Mutating a minibinder against a bacterial N-acetyltransferase

The target was the [ribosomal protein bS18]-alanine N-acetyltransferase of Gallaecimonas: MTFSTASPADLPALQFIESHQDYPWSETQLASCFGEGYRVRLLWQDNLTVGFSICQRVLDESTLFNICVLPACRGLGFGKLLMDDLIVEARAAGDSAIFLEVRASNSEAIGLYRRMGFEEVGRRKGYYPTVSTREDALVMRFSLDKV

The starting design was a helical minibinder of 71 residues: SNADDYADFQDYMDFLDHKYGLNPMQFRLLLRLKESMDAGDKADIEATKAYIRKFLDAEDFSVVDQFTDLV

The site on the target included a strand and loop bearing Val58, Leu59, Asp60 and Glu61, with Phe65, Phe99, Glu101 and Arg124 on neighboring strands. The binder faced it with its second helix, the preceding loop, and parts of its first and third helices. All structures and binding effects here were model predictions, and experiments might show otherwise. Each step mutated the best binder so far, called the reference.

With R32K+F55M in place, the binder was predicted to underperform the reference, at this point the starting design. In the second helix, Lys32 kept the arginine's salt bridges to target Asp60 and Glu61 and its packing on Leu59. In the third, Met55 lost the phenylalanine's faint contact with target Gln56 and Val58. Either that loss or lysine's different geometry could have been responsible.

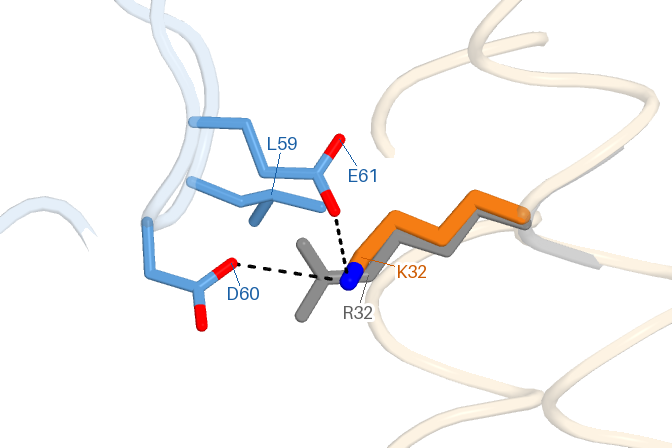
R32K beside target Leu59, Asp60 and Glu61, with the old side chain gray, the new one orange and target residues blue. The close-ups each come from a single predicted structure, whose polar contacts are dashed; the description keeps to bonds found in a majority of the models.

With N23D+R53A, the binder appeared in the model to bind more tightly, and it became the reference. Loop residue 23 still packed on target Phe65, position 53 made no steady contact either way, and binder Lys54 lost a salt bridge to target Glu36. The contacts did not explain the gain, although aspartate often stabilizes the start of a helix, and Asp23 immediately preceded one.

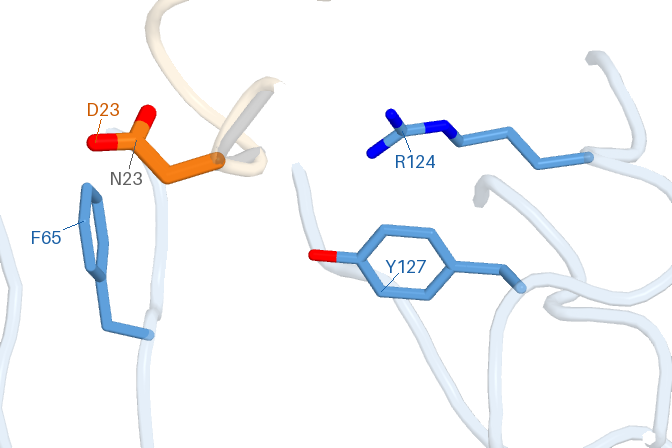
N23D with target Phe65, Arg124 and Tyr127.

The predicted outcome for D17E+D23R+R28N was a large loss. The binder could no longer be placed reliably, so its new contacts were unknown. Asp17, in the first helix, had paired with target Arg124, while Arg28, in the second, had paired with target Glu61 and packed on Phe99. Asparagine lacked arginine's charge and reach, but the charge reversal at 23 could also have contributed.

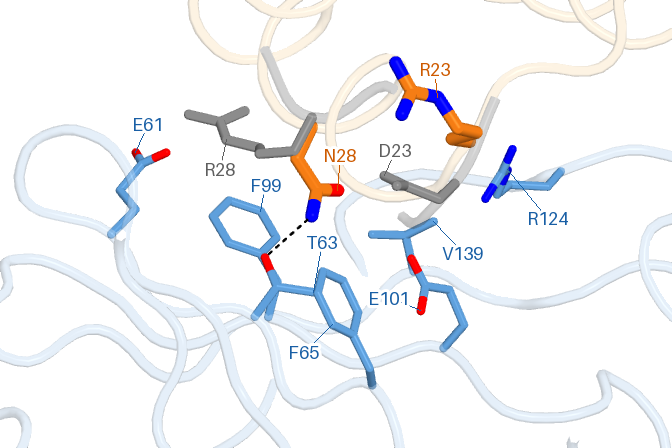
R28N and D23R amid target Glu61, Phe65, Phe99 and Arg124.

When D23L+F27L+R32E was applied, predicted binding fell steeply, and the docking became uncertain. Asp23 had rested on target Phe65, and Phe27 on target Arg124. Glutamate at 32 would have brought a negative charge to the acidic target pair Asp60 and Glu61, a plausible source of repulsion.

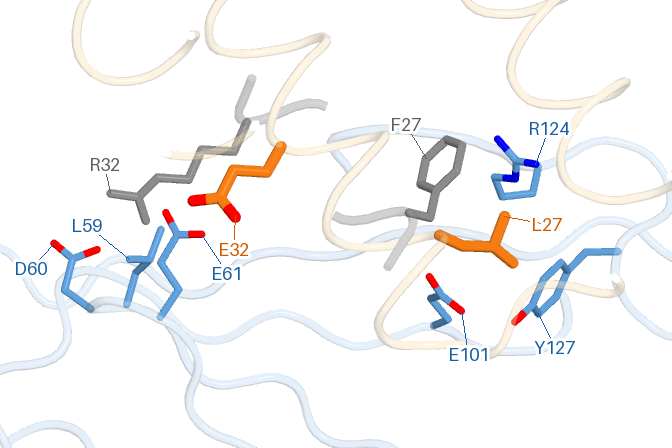
R32E and F27L with target Asp60, Glu61 and Arg124.

R28H+T48L+Y51V produced far looser predicted binding than the reference, with no dependable placement. Histidine, short and mostly neutral, was unlikely to reproduce the salt bridge from Arg28 to target Glu61. The third helix changed too, where Thr48 had grazed target Leu59 and Tyr51 had covered Val58 and Leu59.

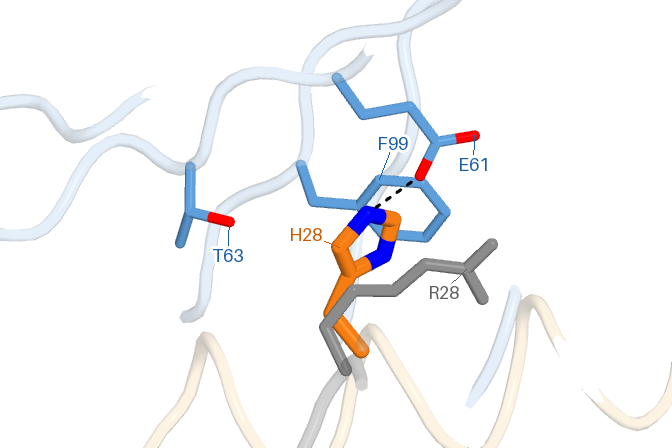
R28H near target Glu61, Thr63 and Phe99.

Applied to the reference, P24H+R28Y strongly disfavored binding in the model and left the binder's position unresolved. Pro24, at the start of the second helix, had fitted against target Phe65 and Glu101. Two bulky rings may have crowded this region, and tyrosine offered target Glu61 no positive charge.

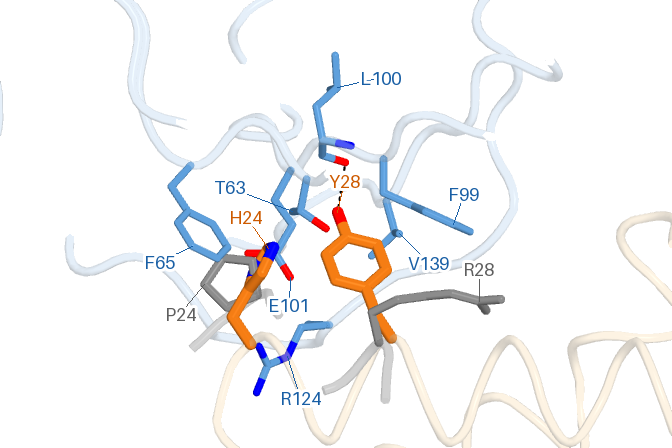
R28Y and P24H among target Phe65, Phe99, Glu101 and Arg124.

With L31Q+Y51E+D65E in place, the binder outperformed the reference in the prediction and replaced it. Gln31 just reached target Val139, which leucine had not steadily touched, and binder position 65, in the fourth helix, stayed out of contact. Glu51 packed on target Val58 and Leu59 as tyrosine had, suggesting that an aromatic ring was unnecessary there. No single mutation could be credited.

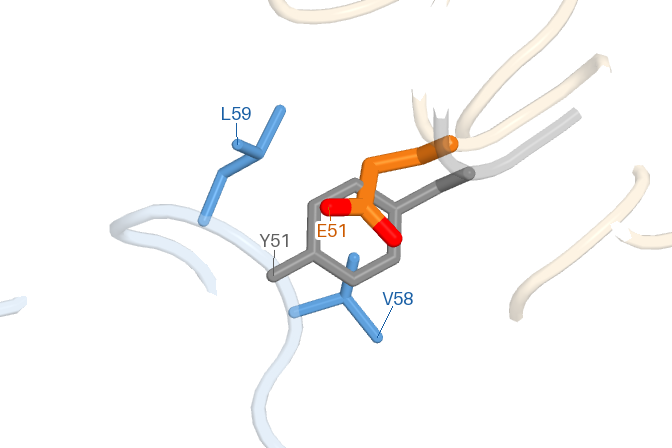
Y51E against target Val58 and Leu59.

With D17Q+R32M, the binder appeared in the model to bind much less tightly. Gln17 only brushed target Arg124, and Met32 packed on target Leu59 and Glu61 without pairing with either acid of that patch. Both mutations removed salt bridges, so similar bulk apparently could not replace charge at one or both positions.

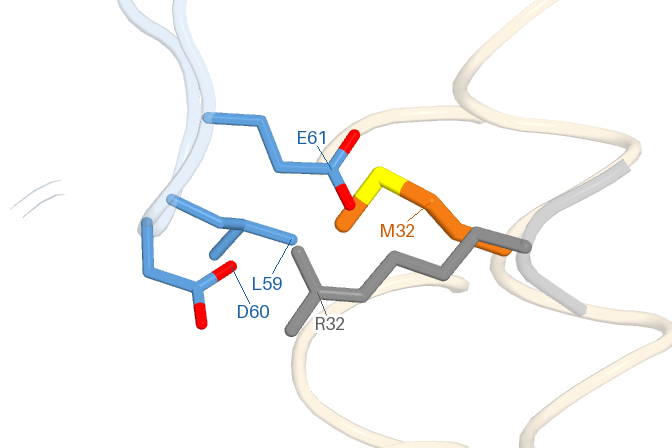
R32M beside target Leu59, Asp60 and Glu61.

The predicted outcome for M25Q+E51H was a wash, and the reference was kept. Met25, in the second helix, had packed on target Gln56, Val58, Thr63 and Phe65. Glutamine retained Val58 and Phe65 and hydrogen-bonded to Thr63, perhaps trading some packing for a polar contact. His51 covered the same target residues as glutamate.

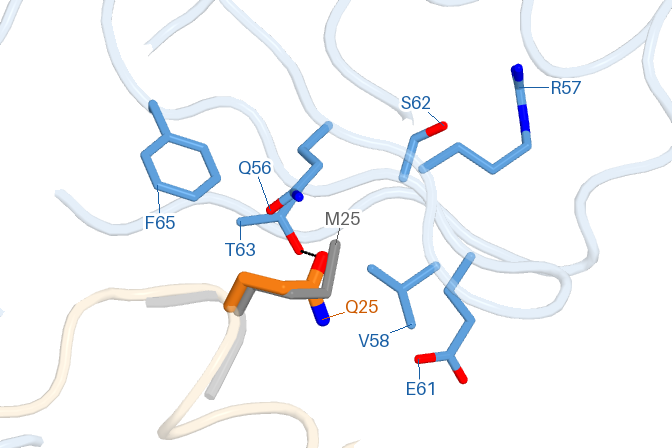
M25Q with target Gln56, Val58, Thr63 and Phe65.

When D23E+R28A+E51R was applied, predicted binding dropped sharply, and no trustworthy complex emerged. Alanine removed nearly all of the side chain that had spanned target Glu61 and Phe99. This was a likely cause, though the longer acid at 23 and the reversed charge at 51 were not tested separately.

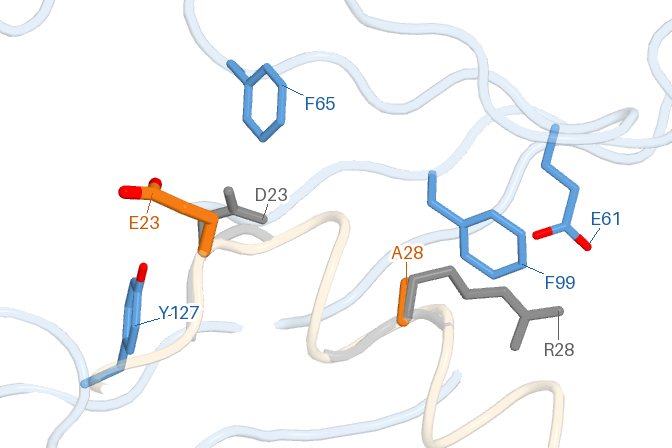
R28A and D23E, laid onto the earlier design's pose, with target Glu61, Phe65, Phe99 and Tyr127.

F27Y+L29N, both in the second helix, produced looser predicted binding than the reference. Tyr27 still packed on target Arg124, but Asn29 scarcely reached target Val58, on which leucine had packed. A polar amide was probably a poor partner for valine, and a new contact between binder Ala47 and target Leu59 did not rescue the design.

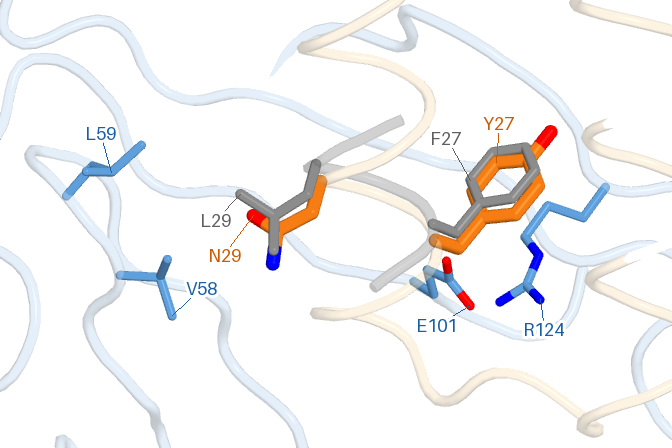
F27Y and L29N with target Val58, Leu59, Glu101 and Arg124.

Applied to the reference, Q31M+E51D was binding-neutral in the model and was not retained. Met31 packed on target Val139, which glutamine had only skimmed, while the shorter Asp51 kept target Val58 but lost Leu59. The two changes may have canceled, or neither may have mattered much.

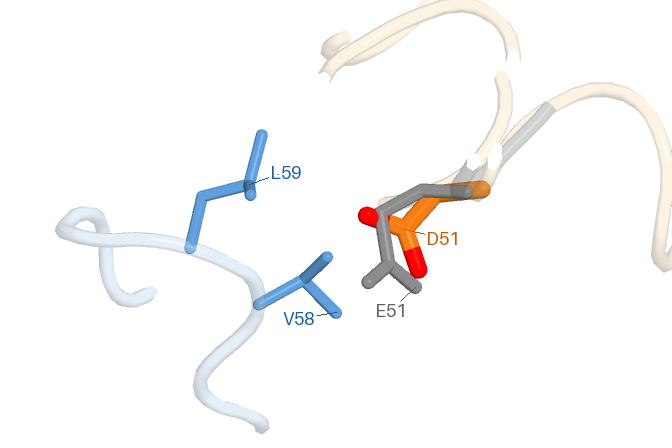
E51D beside target Val58 and Leu59.

With L22Y+P24K+R32Q in place, the binder was predicted to fall far short of the reference, and its placement was unreliable. Leu22, in the loop, had hydrogen-bonded to target Arg124 through its backbone, and Pro24 had packed on target Glu101. Replacing both may have reshaped the turn, while neutral Gln32 could not form salt bridges to target Asp60 and Glu61.

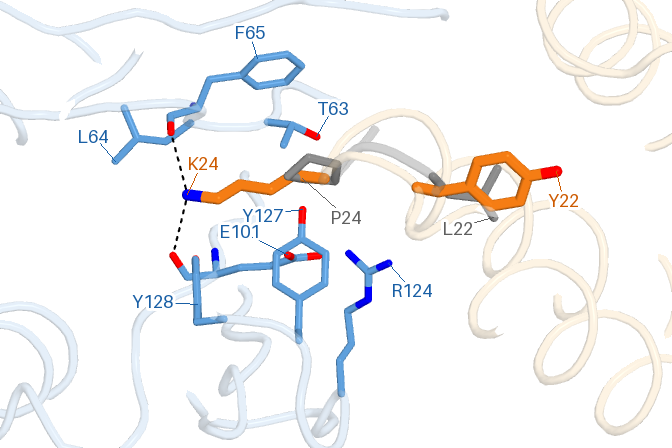
P24K and L22Y near target Phe65, Glu101, Arg124 and Tyr127.

With D23F+R32K, the binder appeared in the model to bind far less tightly. Phe23 gave up the packing on target Phe65 and made only glancing contact with Arg124 and Tyr127. Lys32 kept both salt bridges but no longer packed on target Glu61. Because the earlier design carrying R32K had lost less, the bulky ring at 23 probably added to the damage.

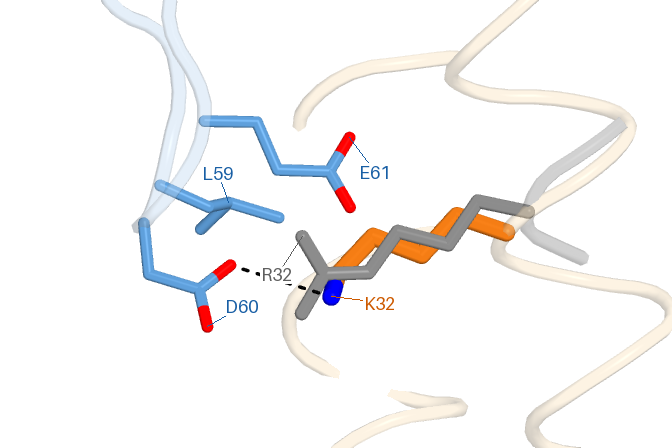
R32K with target Leu59, Asp60 and Glu61.

The predicted outcome for L29W+E51D was a heavy loss, without a credible docked arrangement. Asp51 had been tolerated alongside Met31, which pointed toward the tryptophan. It may have been too large for the space that Leu29 occupied against target Val58.

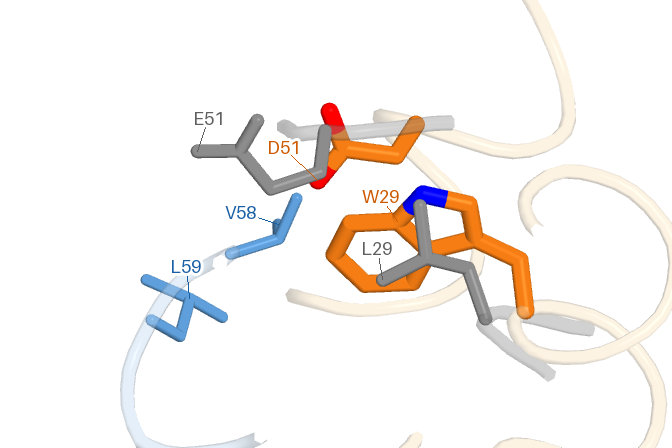
L29W and E51D with target Val58 and Leu59.

When D17E+R32N was applied, predicted binding went down markedly. Glu17 preserved the salt bridge to target Arg124, but Asn32 replaced two salt bridges and its packing with a hydrogen bond to target Glu61. Binder Arg28 also lost its bridge to that glutamate, and Asp23 left target Phe65. A short, neutral residue at 32 may therefore have unsettled the wider interface.

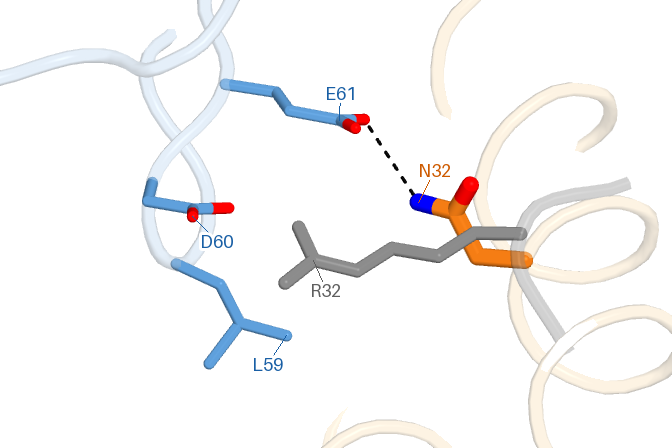
R32N beside target Leu59, Asp60 and Glu61.

P24D+F27I produced looser predicted binding than the reference. Asp24 gained packing on target Phe65, a salt bridge to Arg124 and a hydrogen bond to Tyr127, but sat close to the like-charged Glu101. Ile27 still packed on target Arg124, while binder Leu22 lost its backbone hydrogen bond to that residue. Repulsion and the lost bond may have outweighed the new contacts.

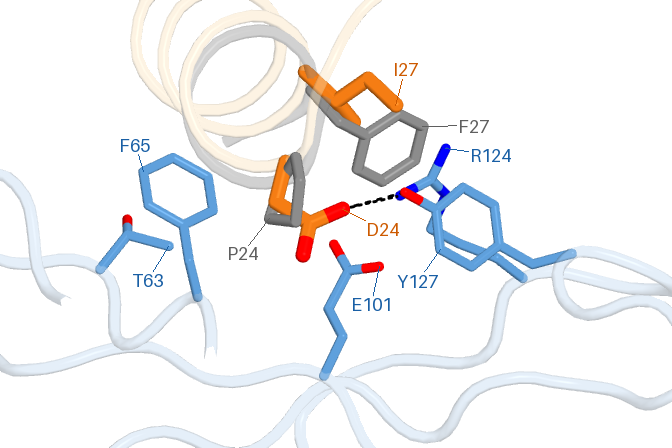
P24D and F27I with target Phe65, Glu101, Arg124 and Tyr127.

Applied to the reference, M13I+A50E favored binding in the model, and both mutations were carried forward. Neither position 13, in the first helix, nor position 50, in the third, touched the target steadily before or after. The contacts offered no explanation, though an effect on the binder's own fold was possible.

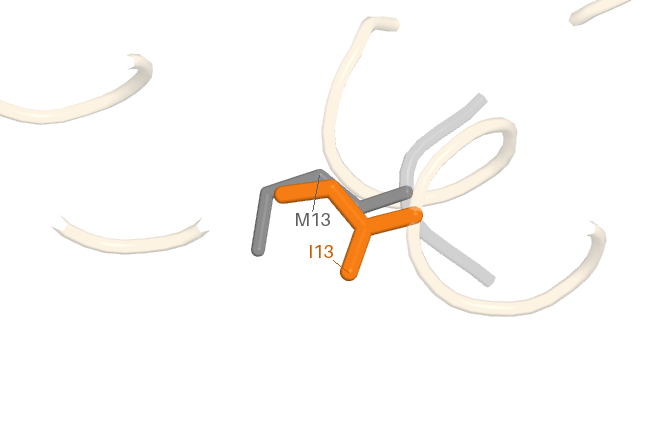
M13I, with no target residue close enough to be drawn.

With R28K+E51D in place, the binder was predicted to underperform the reference by a wide margin. Lys28 retained the salt bridge to target Glu61 and the packing on Phe99, while Asp51 again lost target Leu59. These contacts hardly accounted for so large a loss. Given the earlier tolerance of Asp51, arginine's flat guanidinium group may have supplied a fit at 28 that charge alone could not.

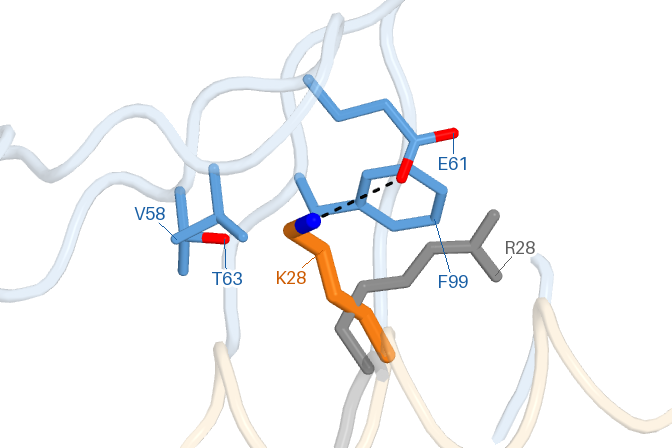
R28K with target Val58, Glu61, Thr63 and Phe99.

The best design carried M13I+N23D+L31Q+A50E+Y51E+R53A+D65E. It had a confidently modelled interface and was predicted to bind far better than the starting design: SNADDYADFQDYIDFLDHKYGLDPMQFRLLQRLKESMDAGDKADIEATKEEIAKFLDAEDFSVVEQFTDLV

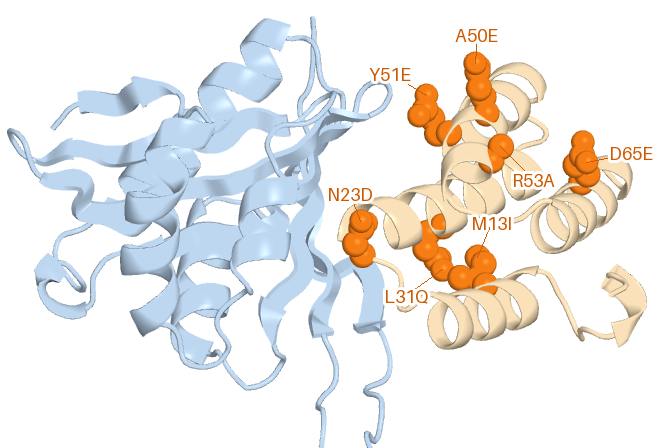
The whole final complex, with the target pale blue, the binder pale orange and the side chains that differ from the start as orange spheres.

The predictions favored two arginines on the binder's second helix: Arg28 against target Glu61 and Phe99, and Arg32 against target Leu59, Asp60 and Glu61. Every design that replaced either did worse, even with lysine, although other mutations always accompanied the change. They also favored an acid at binder position 17, the Leu22 backbone and Phe27 around target Arg124, with compact Asp23 and Pro24 near target Phe65.

Target Val58 appeared to suit medium-sized partners, namely leucine at binder position 29 and methionine or glutamine at 25. Binder position 51 was more permissive, with glutamate, histidine or aspartate occurring in designs that held their ground or improved. The predictions argued against removing the charges that faced target Asp60 and Glu61, placing an acid beside target Glu101, or introducing bulky residues at binder positions 22 to 24 and 29. The gains came with the central contacts preserved and changes made around them.